A tryptophan on a loop is the landmark of this site on a uracil-DNA glycosylase-like domain-containing protein from Deinococcus. The rest of the site mixes hydrophobic and polar residues with glutamates and arginines. The binder is a nanobody. All structures and binding outcomes here come from computation, not experiment.

Target sequence: METRALKSEAVRQARLGQVSAPHVEPLNRWVEEQSGEGRWLPYFDPADGGLSARVLLLLESPGPAVSRTRFASMDNPDGTAENLRCLLHLSGLRRADVALWNAVPWQMSEGGVVSPRPAQYAEAAPLTRQVLEQMPHLRVVVLVGRHAERAWPLVGSPLPTLACPHPSPQNFVSRREAAVRALGALVEARKMLSGQEKGATPLPEK

Starting nanobody: QVQLVESGGGLVQAGGSLRLSCAASGSITDDLRRGWYRQAPGKQRELVAAIRVDEPIYYADSVKGRFTLSRDNAKNTVYLQMNSLKPEDTAVYYCNVLDFKIYWGQGTQVTVSS

The two are predicted to dock like this:
């Protein structure tokens, strides 16, 4: 399993050429409609499930790597993305089953990471509602970290949720059970997909 | 608003050369990523070459040594010099600019006959 794939310019460029692939095209067209000079949203990653996603992973806001990679992606060259990619693999969830989103989805100021202000969460909530409306197969939203948990009520969605500890390297070092609980949340999300398919062929194991 | 116009495509015999141009209209900065992609019938769009001011020029393995990307900032134009063309280079060639979104040209056909 490869991590930090978007560190490579060749991989970034190839993936930018795929933003219009059928499973992500309507989502990425919408992303471009919400983007403008001075404030833009990262693309949905063509390596993930797009319109077919059954699990939404909701984080706080884009990290600084997004300025270079332009994707909301577990392949971004940062420790949070790497840990999330590894946890997804261990959980048995497939990338085709998931999509990533951020509670405040636009790139924050270049040159530093600034936590979103409360007004920005409120401003962003309608964007999350519009994302959910485009993903009719979602069964569960995994709230990744406390900021995502605090933002979710503003969205007003009836989808079931699971809380997941933030998978930053710092959090995993300072809270030794966080990695186990984060894996547990993703395993529970996977089990919910099997329960929703009662009487149908189970998802293939890899 | 950015508009891109490709030119320079056409029919050429194998071993021949073409130079594609991509002129940008509108206000763009010199630091934006510019690229060339191509799409053959029935295939996915693939990266050919890309340039950004602070990074080495990228070339796909299939075109390294044969294609050269260059930029003329005074004209807001990037060029793709294509030498030693092969039938498998036949495709519609698109240029792009990555700003807050991707702007694409309408494409120019390159056909390489054997």

Numbering runs sequentially along each chain, with no antibody scheme. At the start, the binder's CDR3 loop lies against target Leu16, Glu32, Trp40, Tyr43 and Arg70, while its CDR1, CDR2 and framework meet the helix carrying target Gln13. Every mutation is in the binder, and each round builds on, and is compared with, the best design so far.

What do p.Arg33His, p.Pro56Ser and p.Phe100Gly do together in round 1? Arg33 in CDR1 forms a salt bridge with target Glu9 and touches Gln13, while Pro56 in CDR2 has no lasting contact. Phe100 in CDR3 rests on target Ser35, Gly36 and Trp40, its backbone hydrogen-bonded to Arg70.

Result: Predicted binding is far weaker, and the binder cannot be placed reliably. Losing the salt bridge or the ring could be responsible.

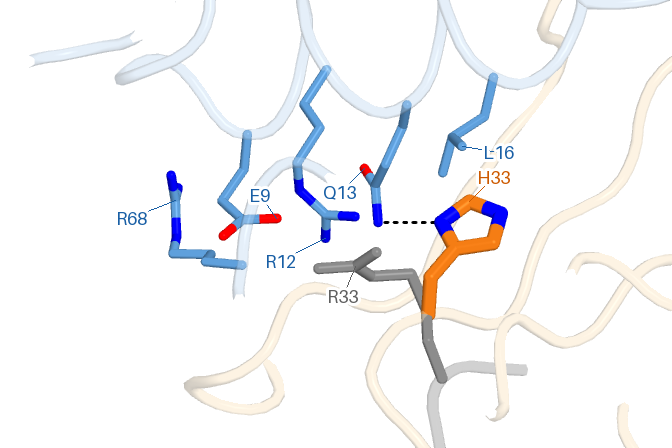
The p.Arg33His site, with the old side chain gray, the new one orange, and target residues including Glu9, Arg12 and Gln13 blue. Throughout, dashed lines are the polar contacts of just the one model drawn; a bond that most other predictions lack is treated as absent in the text.

How does p.Phe100Gly fare with p.Glu55Gly and p.Leu98Ile in round 2? Glu55 in CDR2 pairs with target Arg68, and Leu98 in CDR3 touches target Leu16 and Arg70.

Result: The predicted loss is large, with no dependable binding position. Charge and packing change together, so no one mutation can be blamed.

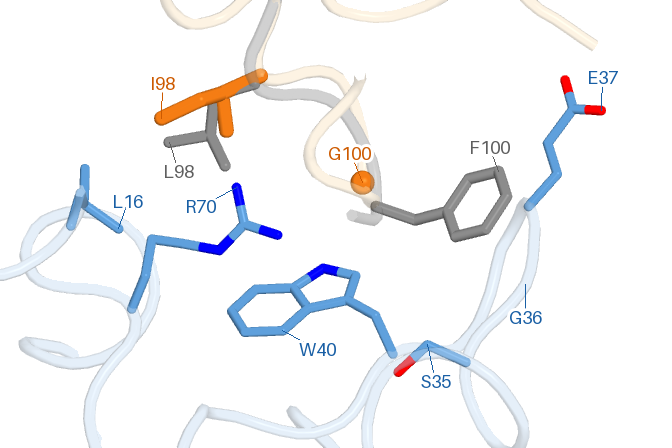
Mutations p.Phe100Gly and p.Leu98Ile, overlaid on the earlier pose near target Leu16, Trp40 and Arg70.

What follows from p.Ile102Met in round 3? Ile102 in CDR3 sits against target Leu16, Val19 and Tyr43, with backbone hydrogen bonds to Glu32 and Tyr43.

Result: Predicted binding is improved, and Met102 is carried forward. It keeps the contacts with target Leu16, Val19 and Glu32 but leaves Tyr43. Binder Arg33 exchanges its salt bridge for a hydrogen bond to target Gln13 and moves away from the like-charged Arg12. Flexible methionine may let the interface settle more comfortably.

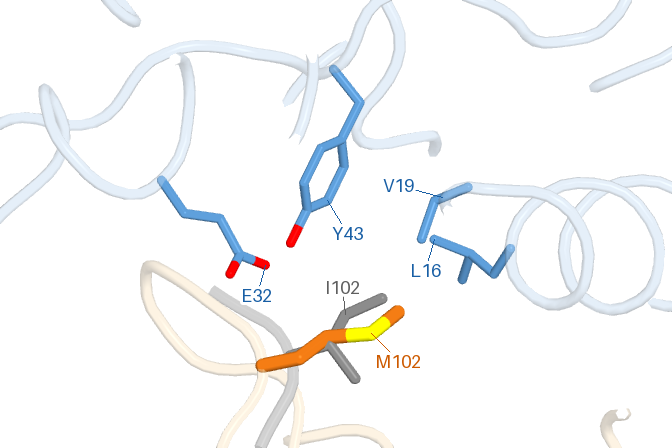
The p.Ile102Met site among target Leu16, Val19, Glu32 and Tyr43.

What if round 4 combines p.Leu98Glu, p.Lys101Arg and p.Met102Val? Leu98 and Met102 both touch target Leu16, and Lys101, also in CDR3, lies against target Glu32.

Result: Predicted binding is greatly reduced, and no reliable complex emerges. Changing both hydrophobic side chains beside target Leu16 may contribute, but this is not isolated.

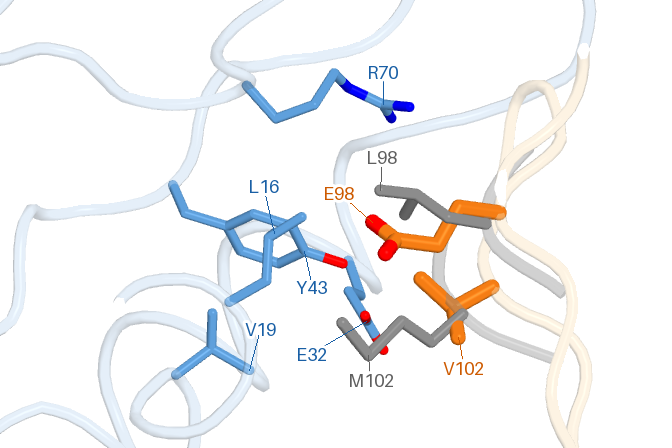
Mutations p.Met102Val and p.Leu98Glu, overlaid on the earlier pose near target Leu16, Val19 and Arg70.

How do p.Leu98Glu and p.Lys101Arg behave with p.Arg33Gln in round 5? Arg33 now hydrogen-bonds to target Gln13 and touches Leu16.

Result: This set is predicted to be strongly deleterious. The binder's placement is too uncertain for contacts to explain why.

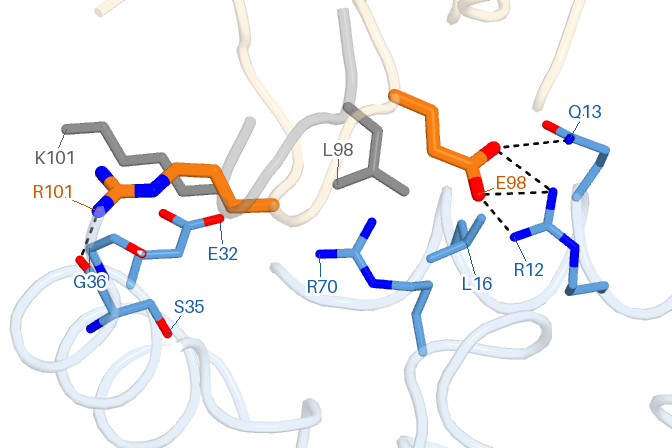
Mutations p.Leu98Glu and p.Lys101Arg near target Arg12, Glu32 and Arg70.

What does p.Lys101Arg do alone in round 6? Lysine and arginine both offer target Glu32 a positive charge.

Result: Predicted binding is much weaker, with no settled pose. Arginine's bulkier tip may fit poorly in this version of the loop.

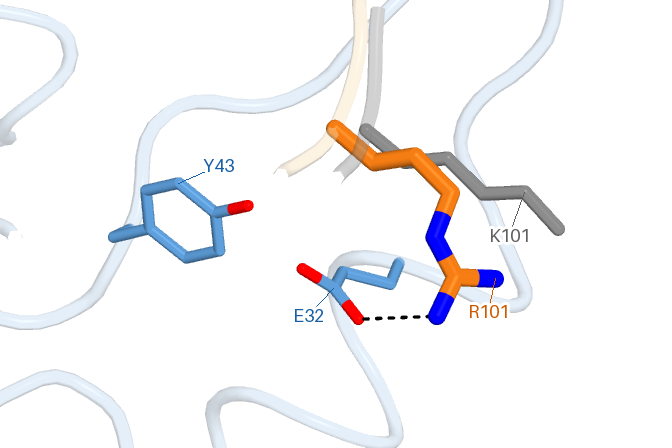
The p.Lys101Arg site beside target Glu32 and Tyr43.

What comes of p.Asp99Trp, p.Phe100Leu and p.Lys101Gly in round 7? Asp99 bonds through its backbone to target Arg70, Phe100 covers target Ser35, Gly36, Glu37 and Trp40, and Lys101 meets target Glu32.

Result: A large predicted loss follows, without a trustworthy pose. Replacing three consecutive residues may reshape CDR3.

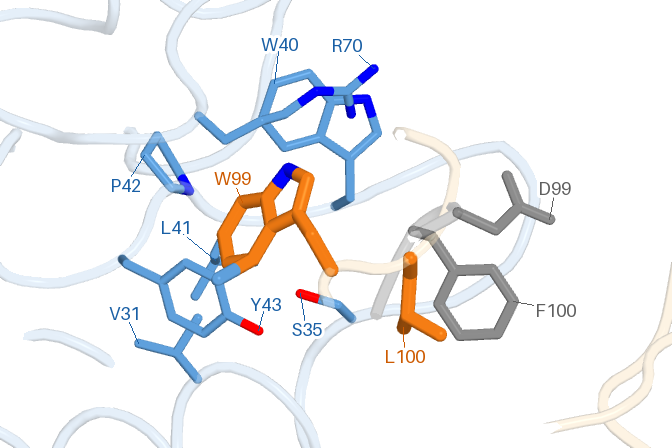
Mutations p.Phe100Leu and p.Asp99Trp near target Ser35, Trp40 and Arg70.

What about p.Phe100Gly by itself in round 8? It removes the ring lying against the target's Trp40 loop.

Result: Predicted binding is sharply reduced, and the binder finds no clear position. In this design, the ring probably supplies packing that glycine cannot, and glycine may also loosen CDR3.

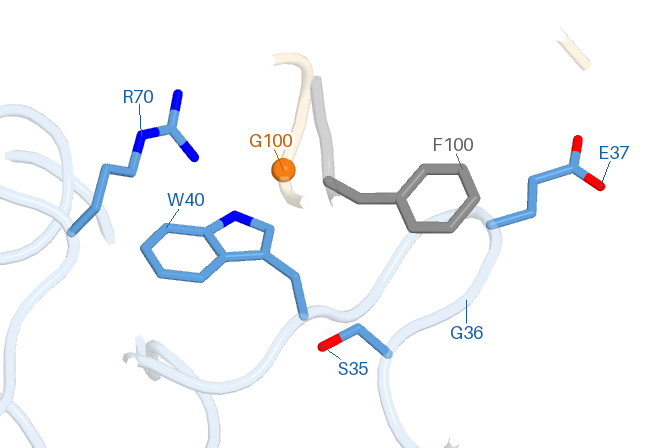
The p.Phe100Gly site facing target Ser35, Gly36, Glu37 and Trp40.

How does p.Leu98Ile alone fare in round 9? The side chain touching target Leu16 and Arg70 keeps its size but branches closer to the backbone.

Result: The swap is predicted to be highly deleterious, leaving the pose uncertain. Both residues are hydrophobic, so shape is the likelier cause.

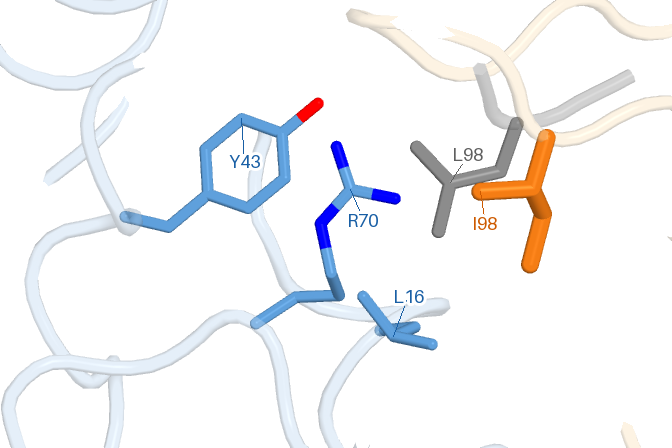
The p.Leu98Ile site near target Leu16, Tyr43 and Arg70.

What happens with p.Val53Ile, p.Tyr58Ser and p.Lys101Asn in round 10? In CDR2, Val53 has no consistent partner and Tyr58 touches target Ala10 and Gln13. Lys101 still lies against target Glu32.

Result: Predicted binding is far weaker, with no convincing complex. The shorter side chains at 58 and 101 may fall short of their partners.

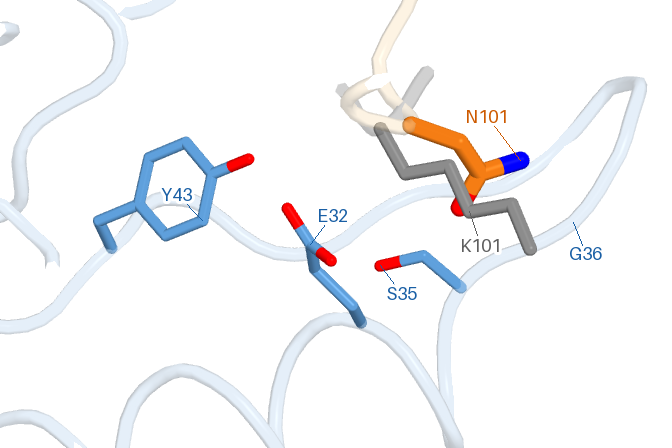
Mutation p.Lys101Asn, overlaid on the earlier pose near target Glu32, Ser35 and Tyr43.

What is the effect of p.Glu55Ile in round 11? Glu55 now forms salt bridges with target Arg12 and Arg68 but also presses against the like-charged Glu9.

Result: Predicted binding is reduced. Ile55 touches only target Glu9, and binder Ala50 loses contact with target Gln13. The salt bridges seem to be worth more than relief from the repulsion.

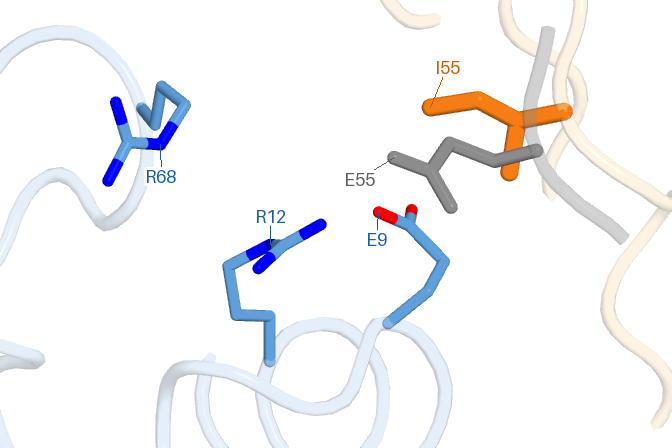
The p.Glu55Ile site among target Glu9, Arg12 and Arg68.

Where do p.Leu98Glu, p.Asp99Gln and p.Lys101Arg lead in round 12? Leu98 touches target Leu16 and Arg70, the Asp99 backbone bonds to that same arginine, and Lys101 rests on target Glu32.

Result: Predicted binding is stronger, and all three mutations join Met102 in the best design so far. The pose shifts. Glu98 forms salt bridges with target Arg12 and Arg70 and still touches Leu16, though it lies near the like-charged Glu9. Arg101 gains a salt bridge to target Glu32, Gln99 keeps the backbone bond, and the Met102 backbone bonds to target Tyr43.

Matched charges probably help, yet Glu98 and Arg101 also appear in the large predicted losses of rounds 4 and 5. Removing the negative charge at 99 may let them settle, but those rounds carry other mutations too, so Gln99 cannot take sole credit.

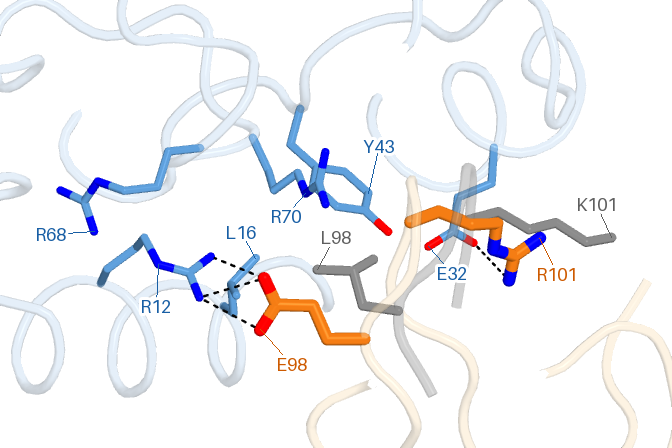
Mutations p.Leu98Glu and p.Lys101Arg with target Arg12, Leu16, Glu32 and Arg70.

What does p.Glu98Tyr bring in round 13? An aromatic ring replaces the carboxylate paired with target Arg12 and Arg70.

Result: It brings a large predicted loss and no reliable placement. Neutral tyrosine cannot form those salt bridges and may be too bulky.

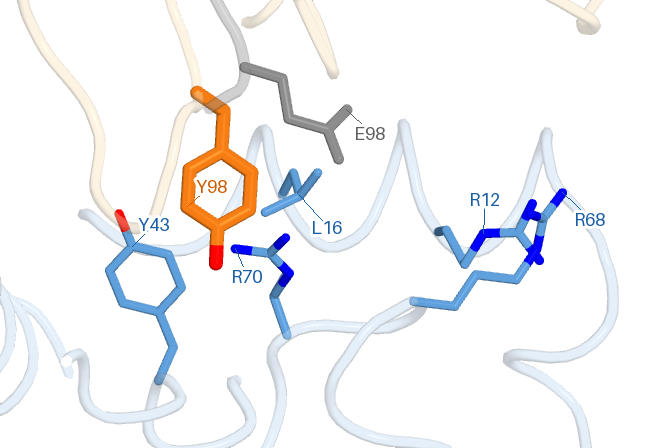
The p.Glu98Tyr site near target Arg12, Leu16 and Arg70.

How does the revised CDR3 respond to p.Phe100Gly in round 14? Phe100 still covers target Ser35, Gly36, Glu37 and Trp40.

Result: Predicted binding is again much weaker, with the pose unresolved. The new salt bridges apparently cannot compensate for the missing ring by themselves.

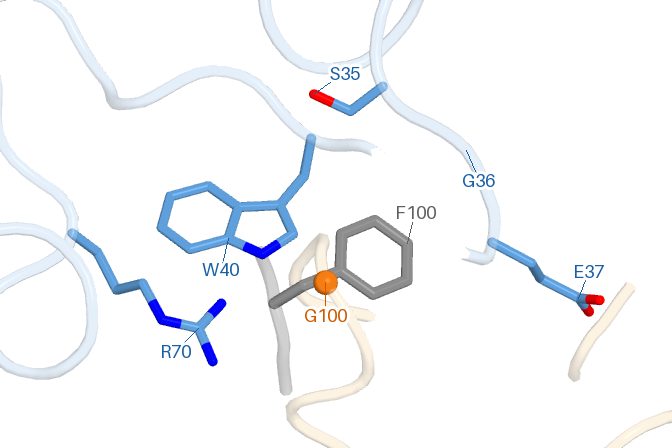
Mutation p.Phe100Gly opposite target Ser35, Glu37, Trp40 and Arg70.

What if p.Tyr58His and p.Met102Val accompany p.Phe100Gly in round 15? Tyr58 now has no lasting contact, while Met102 touches target Leu16 and bonds through its backbone to Tyr43.

Result: Predicted binding is essentially unchanged, and the mutations are not kept. The Gly100 backbone bonds to target Arg70 in place of Gln99, Val102 nestles against target Leu16, Tyr43 and Arg70, and His58 finds no steady partner. Binder Gln1 and Arg101 gain hydrogen bonds to target Glu37 and Ser35, respectively. These contacts may offset the lost ring, though neither companion mutation is tested alone.

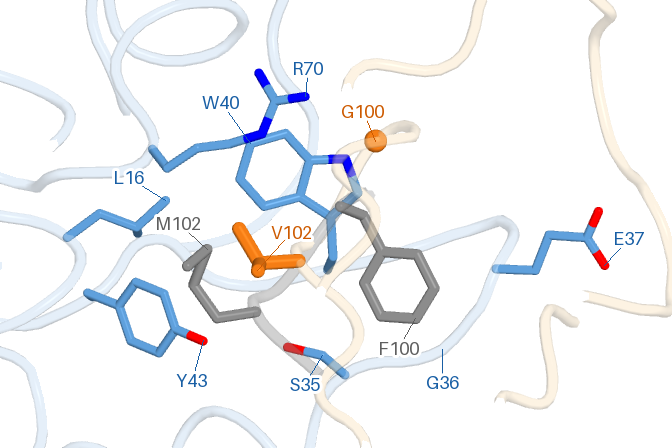
Mutations p.Phe100Gly and p.Met102Val near target Leu16, Trp40, Tyr43 and Arg70.

And what if p.Arg33Gln and p.Asp54Gly accompany p.Phe100Gly in round 16? Arg33 pairs with target Glu9 and touches Gln13, while Asp54 in CDR2 has no regular contact.

Result: The combination is predicted to be strongly deleterious, with no dependable pose. Round 14 suggests that removing the ring is enough to account for this.

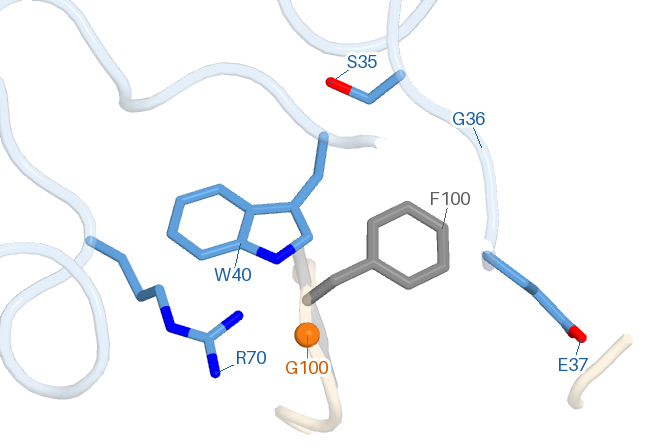
The p.Phe100Gly site alongside target Gly36, Trp40 and Arg70.

How does p.Arg101Asn fare in round 17? Arg101 lies against target Glu32 and forms a salt bridge with it.

Result: Predicted binding is greatly reduced. Asn101 still touches target Glu32, but without the salt bridge. Binder Glu98 also loses its bridge to target Arg70, and Phe100 parts from target Glu37, suggesting that Arg101 helps position the whole loop.

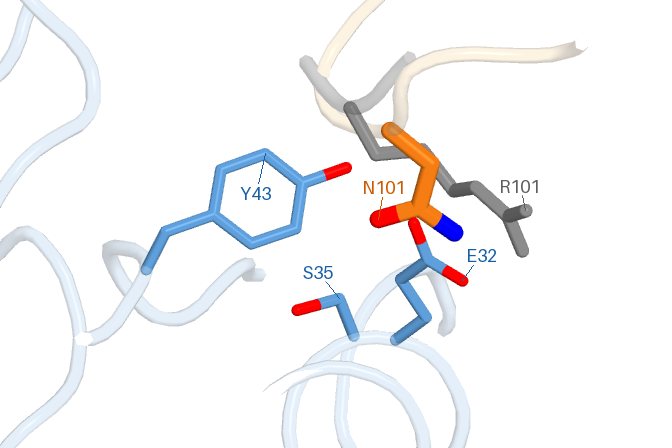
The p.Arg101Asn site beside target Glu32, Ser35 and Tyr43.

What does p.Phe100Lys do in round 18? A positive side chain replaces the ring touching target Ser35, Gly36, Trp40 and the acidic Glu37.

Result: The predicted loss is large, and no clear binding position remains. Lysine probably cannot reproduce the ring's flat packing, whatever attraction target Glu37 offers.

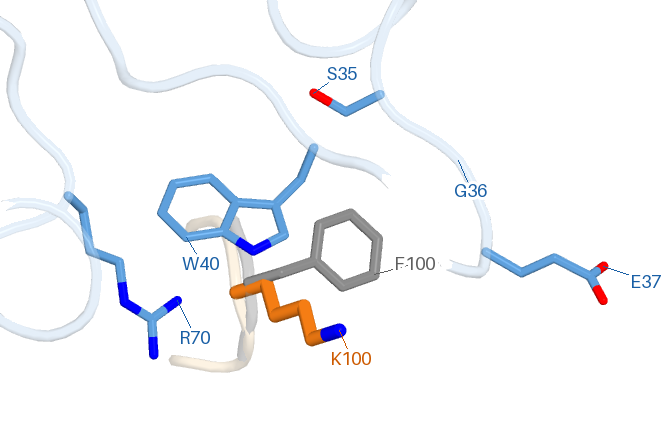
The p.Phe100Lys site facing target Ser35, Gly36, Glu37 and Trp40.

The best design overall comes from round 12 and carries p.Leu98Glu, p.Asp99Gln, p.Lys101Arg and p.Ile102Met. Its predicted binding is far stronger than that of the start, and its interface is modelled with confidence.

Final nanobody: QVQLVESGGGLVQAGGSLRLSCAASGSITDDLRRGWYRQAPGKQRELVAAIRVDEPIYYADSVKGRFTLSRDNAKNTVYLQMNSLKPEDTAVYYCNVEQFRMYWGQGTQVTVSS

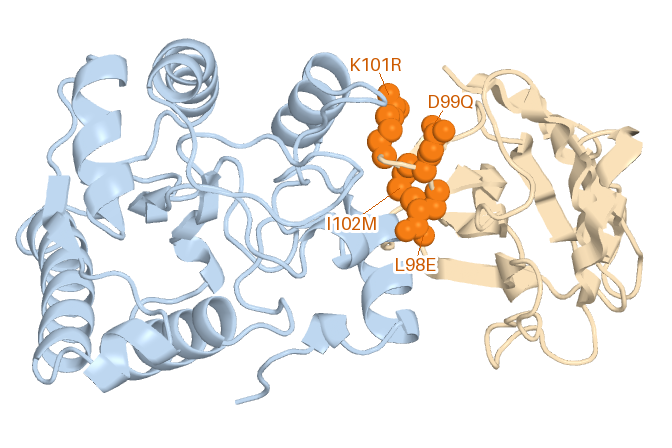
The whole final complex, with the target pale blue, the binder pale orange and side chains that differ from the start as orange spheres.

Against this target, the predictions favor a CDR3 that combines matched charges with close packing. Glutamate at 98 pairs with target Arg12 and Arg70, and arginine at 101 with target Glu32. They are favored as a set with glutamine at 99, whose backbone holds target Arg70. Phenylalanine at 100 covers the target's Trp40 loop, and hydrophobic methionine at 102 meets target Leu16. Outside CDR3, binder Arg33 pairs with target Glu9, while framework Tyr37, Gln44, Leu47 and Trp104 line the helix bearing target Gln13, Gly17 and Gln18.

The predictions disfavor isoleucine or tyrosine at 98, lysine at 100, asparagine at 101, arginine introduced alone at 101 and, in the earlier pose, isoleucine at 55. Glycine at 100 is tolerated only alongside His58 and Val102, and brings no predicted gain even there.